# Fitting an antibody Fv to a Methylobacterium DUF6894 protein

The surface covered in this study spanned a helix, neighbouring strands and their loops, mixing hydrophobic side chains with many acidic ones. It belonged to a DUF6894 domain-containing protein from Methylobacterium, and the binder was an antibody Fv. All structures and binding outcomes here were computed, not measured.

Target sequence: MAERYYFRLSSDGETIEDEVGVLAASIAQAEAEALVLIEEFRRAGDLPDAGEGWRMEIHDGAGTVLRTLQLS

Starting Fv: VH: QVQLKQSGPGLVQPGGSLSITCTVSGFSLTRYNVHWVRQSPGKGLEWLGVIYYNGKTRYNTPFTSRLSINKDNSKSQVFFKMNSLQSNDTAIYYCARFSVSSFGALAYWGQGTLVTVSA VL: DIQMTQSPVILSVSPGERVSFSCRASQSVSKSLHWYQQRTNGSPRLLIKYANQLSSGIPSRFSGSGSGTDFTLSINSVESEDIADYYCQQSFEYPKTFGAGTKLELK

A model of the two together, with the target as the first chain:
């Protein structure tokens, strides 16, 4: 059953919420989408510098963090 | 909350220069790119350029000789400057930013700055 | 540059009708196609991202479909607040390009 997952960017003292999210059948699918997004935006230079301690947290609609992906 | 606020409208004589300041809040300019788009009465929306989180820029080819985008990270301000304006540069100019999961769509827009070029 | 062609230029409808907006790209943009709404005196508002995903806060009467070169935005039951201009935008490559827009108006 598909659920909506949100990709929050987090660093020390900063959190950028993702109000849009993606519809995915599982957390594994949401993680795959997040990895594609990270790589596509890294190629274009559209994401925060991964060496600055930024991470992407995948959370559900209740705000529970299900995965954490390093941007480095 | 993410906000982009632009300096007010301008009247420019032909051959003159345009300067717009986009002041951002709710995110850091060291972590996100800011795009510029204009909207003219007859042409609709036209992407002009981007300043990246690291300060590098990319400009749409027709504007490379007369467009300059800069920023001051500590003041949360992006500066748009375009020279040699002519009547067909009359437009509303916007600064905009994407959301992480927007796949390159522009989820956040400034309120726009009307620029009129007339003699 | 990738050219984005929108049709028709104007759609005139009555409230409650279904309406569809067409956007065609001059070459494949995969699913990197986004739709915006712009009301009179307003800034563009993101409606649909990545061909078919609703942006946050957008009513479910809006939907998007397509991949490659042909894309459709649909409103399944038009409301008076939907009167606006609608634009498509590709993000597949630089420069990012927009269609010329379709105006939705009431009969």
């Amino acid at each position: 059953m598909a659920e909506r997952y949100y990709f929050r960017l987090s660093s020390d003292g900063e959190t950028i919420e993702d109000e849009v999210g993606v519809l995915a059948a599982s957390i594994a699918q949401a993680e795959a989408e997040a990895l594609v997004l990270i790589e596509e935006f890294r190629r274009a230079g559209d994401l925060p510098d991964a060496g600055e301690g930024w991470r992407m947290e995948i959370h559900d609609g209740a705000g529970t963090v299900l995965r954490t992906l390093q941007l480095s | 909350q993410v906000q982009l606020k632009q300096s007010g409208p301008g009247l420019v004589q032909p051959g003159g220069s345009l300067s717009i300041t986009c002041t951002v809040s709710g995110f850091s300019l060291t972590r996100y790119n800011v795009h510029w788009v204009r909207q003219s009465p007859g042409k609709g929306l036209e992407w002009l350029g981007v300043i990246y989180y690291n300060g590098k820029t990319r400009y749409n080819t027709p504007f490379t000789s007369r467009l300059s985008i800069n920023k001051d990270n500590s003041k949360s301000q992006v500066f748009f400057k375009m020279n040699s304006l002519q009547s067909n540069d009359t437009a509303i100019y916007y600064c905009a930013r994407f959301s992480v999961s927007s796949f390159g769509a522009l989820a956040y827009w400034g309120q726009g700055t009307l620029v009129t070029v007339s003699a | 540059d990738i050219q984005m062609t929108q049709s028709p230029v104007i759609l005139s409808v009555s409230p409650g009708e279904r309406v569809s907006f067409s956007c065609r790209a001059s070459q494949s943009v995969s699913k990197s196609l986004h739709w915006y709404q712009q009301r009179t005196n307003g800034s563009p508002r993101l409606l649909i991202k990545y061909a078919n995903q609703l942006s946050s806060g957008i009513p479910s009467r809006f939907s998007g479909s397509g991949s490659g070169t042909d894309f459709t935005l649909s409103i399944n039951s038009v409301e008076s607040e939907d009167i606006a201009d609608y634009y498509c935008q590709q993000s597949f490559e630089y420069p990012k390009t927009f269609g010329a827009g379709t105006k939705l108006e009431l009969k």

Numbering runs sequentially along each chain rather than by an antibody scheme. Binder residues carry VH or VL, and unprefixed residues are the target's. Each design was built on and compared with the baseline, the best design up to that point.

## VH Y53N and F103E

The starting Fv had no reliable pose, so neither VH Y53 in CDR-H2 nor VH F103 in CDR-H3 had known contacts. Replacing both rings with polar groups left predicted affinity about the same. The pose stayed uncertain, and the baseline was kept.

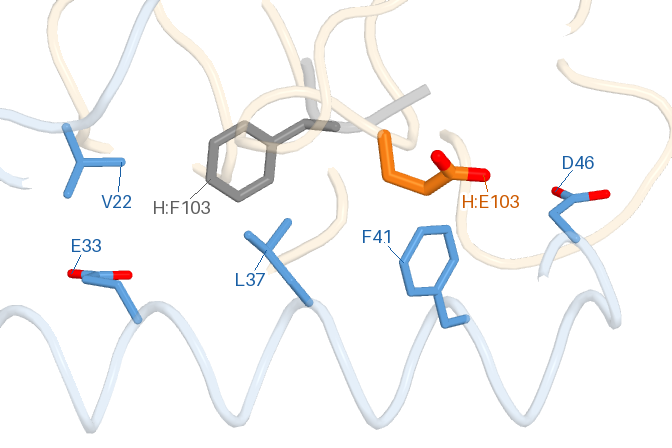
VH F103E with target L37, F41 and D46, showing the old side chain gray, the new one orange and target residues blue. Throughout, dashed lines are the polar contacts of just the one model drawn; the text counts only contacts that most of the models share.

## VH R31K, N33S, F98A and V100I

These mutations altered CDR-H1 and CDR-H3, whose contacts were still unknown. The design was predicted to bind worse and was discarded. With no dependable pose, the cause could not be traced.

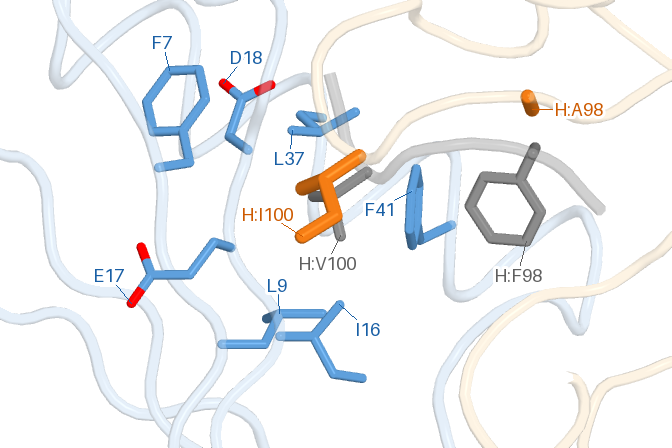
VH V100I and F98A with target F7, I16, D18 and F41.

## VL Q53N

This mutation shortened a CDR-L2 amide side chain with no established partner. Predicted affinity rose, and the design became the baseline. A credible pose emerged, with VL N53 hydrogen-bonded to the backbone of L23. The shorter side chain probably placed its amide at a better distance from that strand.

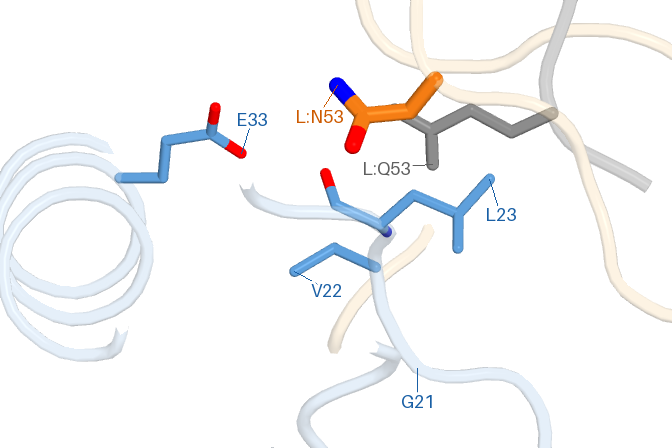
VL Q53N with target V22 and L23.

## VH Y32M and S101R, VL S32K and K49R

VH Y32 lay on I16 and bonded to the E17 backbone. VH S101 rested against F7 and hydrogen-bonded to D18 and the G21 backbone. VL S32 bonded to E40, while framework VL K49, close to the like-charged R4, touched V20, G21 and V22.

The design came out far behind in the prediction and was dropped. It had no reliable pose. Long cations may have crowded sites fitted to serine, though no mutation was tested alone.

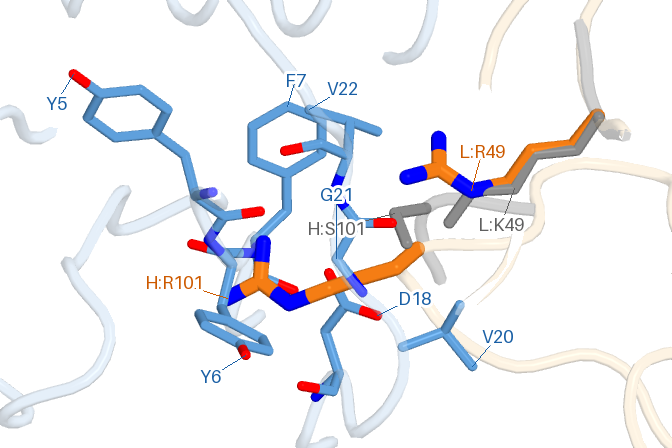
VH S101R and VL K49R, overlaid on the earlier pose, with target F7, D18 and G21.

## VL F92Y

VL F92 in CDR-L3 lay against R43. Adding a hydroxyl was expected to hurt, so phenylalanine stayed. The pose became uncertain, leaving no contacts to explain the loss.

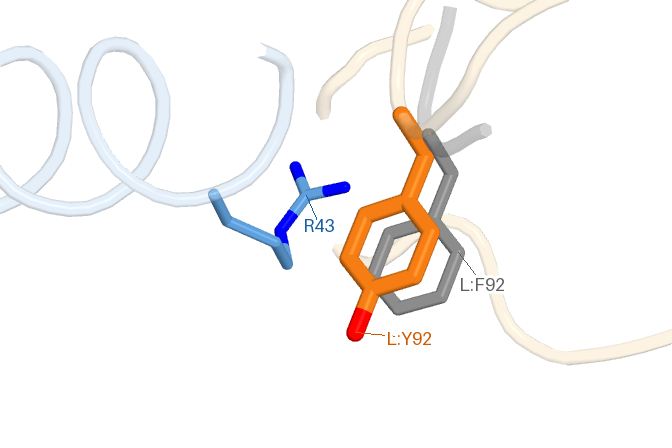
VL F92Y with target R43.

## VH Y108F and VL E93D

VH Y108 in CDR-H3 only grazed E19 and V20, and VL E93 in CDR-L3 had no stable partner. The pair was predicted to bind far better and entered the baseline.

VH F108 settled against E19 and V20, and VL D93 formed a salt bridge with R43. Elsewhere, VH V2 reached E19, and VH R31 engaged E14 and I16. Closer ring packing, the new charge pair or both could have been responsible.

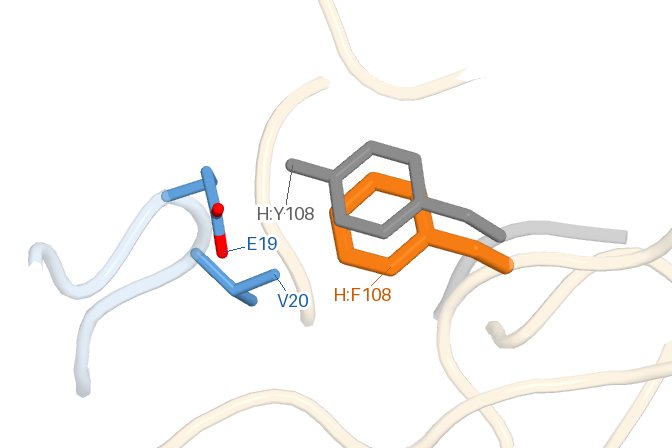
VH Y108F with target E19 and V20.

## VH Y52R and F103Y

VH Y52 in CDR-H2 brushed A44, G45 and D46, while VH F103 lay on the helix at E33 and L37. The predicted effect was negative, and the pair was set aside.

VH R52 nevertheless paired with D46 and bonded to the G45 backbone. VH Y103 touched V22 and L37 and hydrogen-bonded to E33. These favourable-looking contacts did not explain the decline.

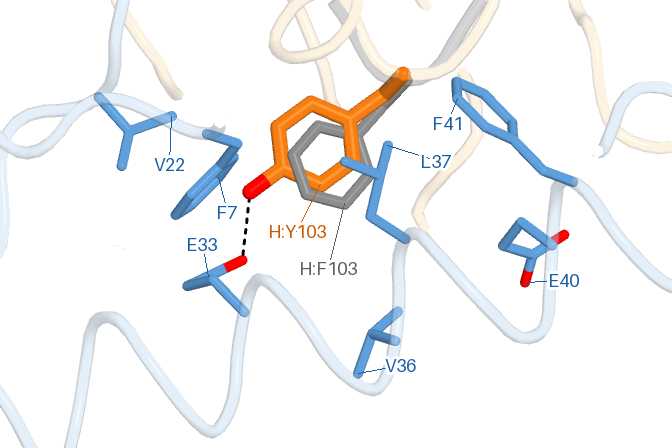
VH F103Y with target V22, E33 and L37.

## VH Y52R and VL K31I

The replacement of the loosely contacting VH Y52 was combined with a mutation at VL K31, a CDR-L1 residue without a steady partner. Predicted affinity fell, so the baseline stood.

VH R52 again paired with D46, and VL I31 found no partner. VH F103 moved from L37 to E40 and F41, and VL Y50 left V36. The rearranged helix packing may have cost more than the salt bridge supplied.

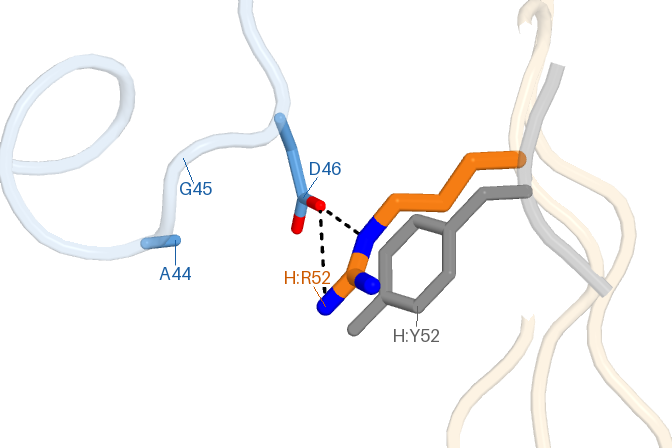
VH Y52R with target A44, G45 and D46.

## VL S32I, N53G, Y94L and K96H

VL S32 hydrogen-bonded to E40, VL N53 to the L23 backbone and VL Y94 to D46, which VL K96 touched lightly. This design was predicted to bind far worse and was not kept. No clear pose remained, plausibly because isoleucine, glycine and leucine could not supply those side-chain hydrogen bonds.

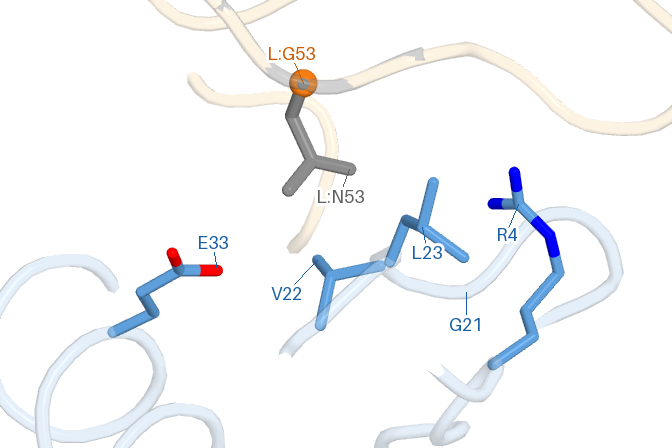
VL N53G, overlaid on the earlier pose, with target V22 and L23.

## VH R31K and VL N53T

VH R31 formed a salt bridge with E14 and lay on I16 and W54. VL N53 touched V22 and bonded to the L23 backbone. Predicted affinity fell sharply, and both mutations were dropped. The pose dissolved, perhaps because threonine could not reach the backbone as asparagine had, although the lysine's share was unknown.

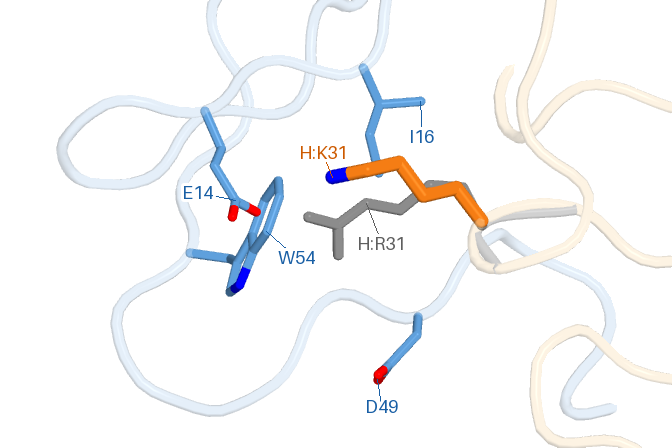
VH R31K, overlaid on the earlier pose, with target E14, I16 and W54.

## VL S56I and S91I

VL S56 in CDR-L2 rested on R4 and V20, and VL S91 in CDR-L3 skimmed R43. The isoleucines were expected to hurt badly and were not retained.

VL I56 touched only V20, VL I91 had no lasting contact, and the salt bridge from VL D93 to R43 disappeared. Branched hydrophobic groups probably suited these arginine-flanked sites poorly.

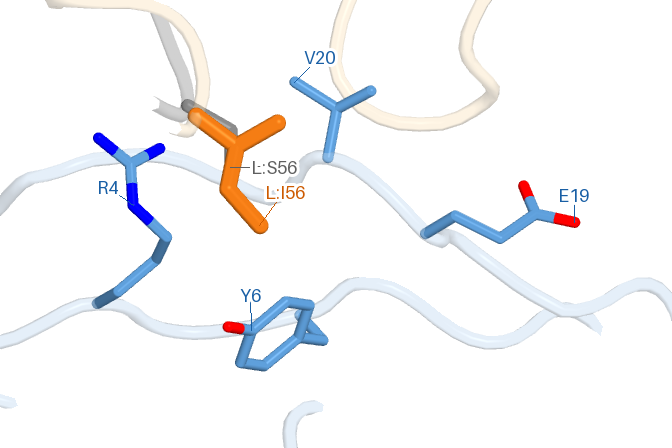
VL S56I with target R4 and V20.

## VH R31K, Y32F, Y52R and F103Y

In the baseline, VH R31 engaged E14, I16 and W54, and VH Y32 met I16 and the E17 backbone. VH Y52 grazed A44 through D46, and VH F103 lay on E33 and L37. The combination came out ahead in the prediction and became the baseline.

VH K31 bonded to the T15 backbone and, like VH F32, lay on I16. VH R52 paired with D46. VH Y103 packed against L37 and F41, now offering its hydroxyl to D46, while VL D93 lost R43.

VH Y52R and F103Y had been predicted to hurt as a pair, so the CDR-H1 mutations apparently changed the balance, perhaps by letting both residues converge on D46.

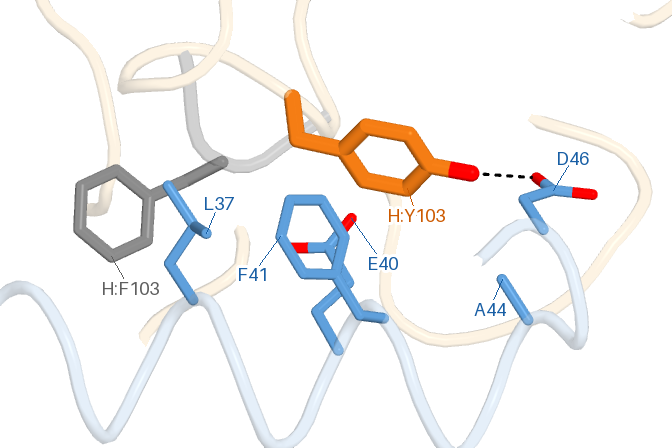
VH F103Y, with the old binder overlaid on the new pose, beside target L37, F41 and D46.

## VH R58E and VL F92Y

VH R58 in CDR-H2 made only slight contact with A44. VL F92 lay against R43 and bonded to it through its own backbone. The predicted effect was positive, and both mutations were carried forward.

VH E58 had no steady contact, and VL Y92 kept only the packing. VH N33 gained a hydrogen bond to D46, and VH Y103 traded L37 for A44. The gain may have been indirect, and it could not be assigned to either mutation, since VL F92Y alone had been predicted to hurt an earlier baseline.

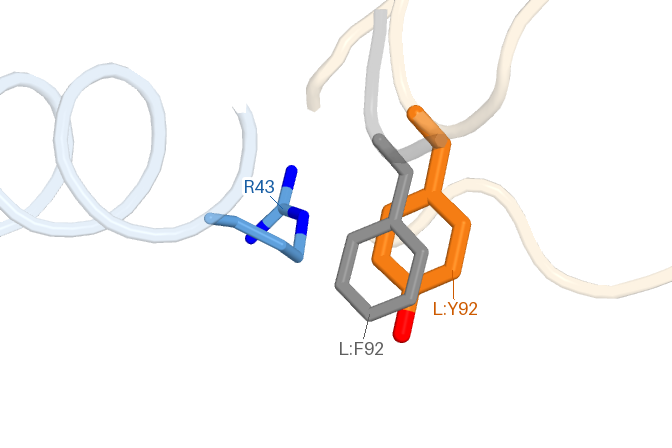
VL F92Y with target R43.

## VH S102E

VH S102 in CDR-H3 just reached V20. With glutamate there, the design was predicted to bind far worse and was discarded.

VH E102 found no partner. VH V100 lost F7, VH F108 lost E19, and VL K49 lost its bond to the G21 backbone. A larger, negative side chain facing an acidic surface probably disturbed the loop's fit.

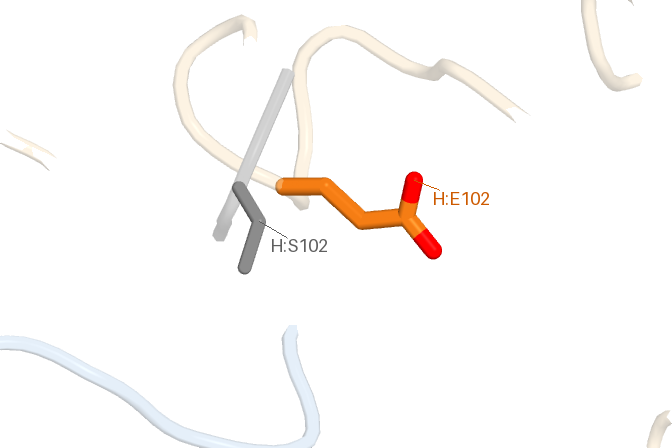
VH S102E, with the old binder overlaid on the new pose and no target residue near enough to draw.

## VH Y53V and V100I

VH Y53 lightly touched D46, L47 and P48, while VH V100 sat among F7, L9, D18 and F41. Predicted affinity rose, and both mutations were kept.

VH V53 made no steady contact, and VH I100 exchanged L9 for I16. VH R52 gained a bond to the A44 backbone, although VL S32 and VL S91 lost theirs to E40. The extra carbon may have filled the hydrophobic patch better, but its effect was not isolated.

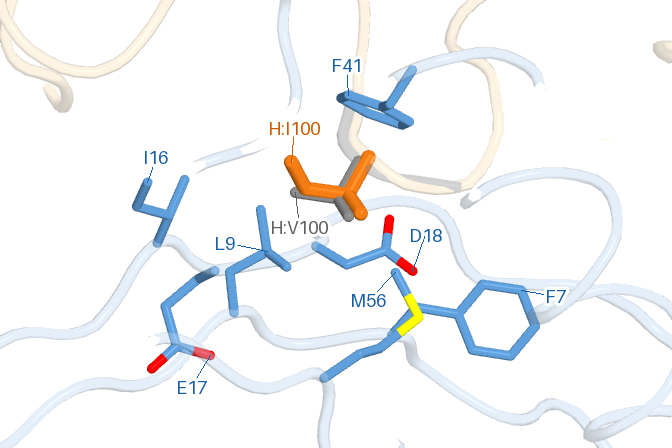
VH V100I with target F7, L9, I16, D18 and F41.

## The resulting design and the target's preferences

That design was the best overall, with a confidently modelled interface, and was predicted to bind far better than the start. It carried VH R31K, Y32F, Y52R, Y53V, R58E, V100I, F103Y and Y108F, with VL Q53N, F92Y and E93D.

Final Fv: VH: QVQLKQSGPGLVQPGGSLSITCTVSGFSLTKFNVHWVRQSPGKGLEWLGVIRVNGKTEYNTPFTSRLSINKDNSKSQVFFKMNSLQSNDTAIYYCARFSISSYGALAFWGQGTLVTVSA VL: DIQMTQSPVILSVSPGERVSFSCRASQSVSKSLHWYQQRTNGSPRLLIKYANNLSSGIPSRFSGSGSGTDFTLSINSVESEDIADYYCQQSYDYPKTFGAGTKLELK

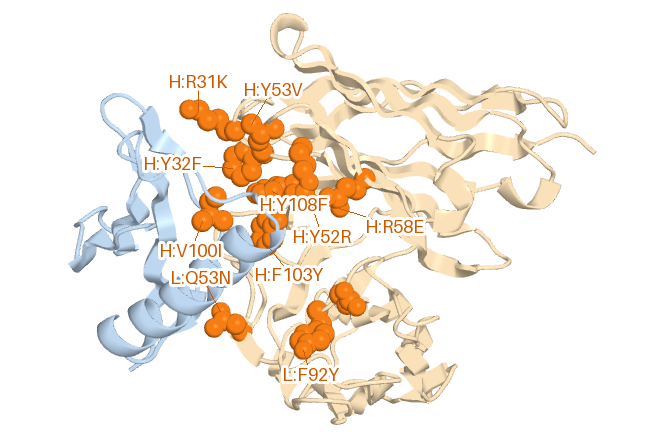
The whole final complex, with the target pale blue, the binder pale orange and side chains differing from the start as orange spheres.

The predictions favoured a hydrophobic centre, with VH I100 against F7, I16 and F41 and aromatic rings at VH 32, 98 and 103. Along the strand and adjoining loop, they favoured short polar side chains: VL N53 for the L23 backbone and VH S101 for D18 and the G21 backbone.

The target's acids were met by cations and hydrogen-bond donors. VH K31 paired with E14, VH R97 with E19 beside VH F108, and VL Y50 with E40. VH R52, N33 and Y103 converged on D46, though VH R52 and Y103 were favoured only alongside the CDR-H1 mutations.

The predictions argued against glutamate at VH 102 and against combinations that replaced VL N53 or put bulky groups in place of interface serines. A new salt bridge alone did not ensure higher predicted affinity.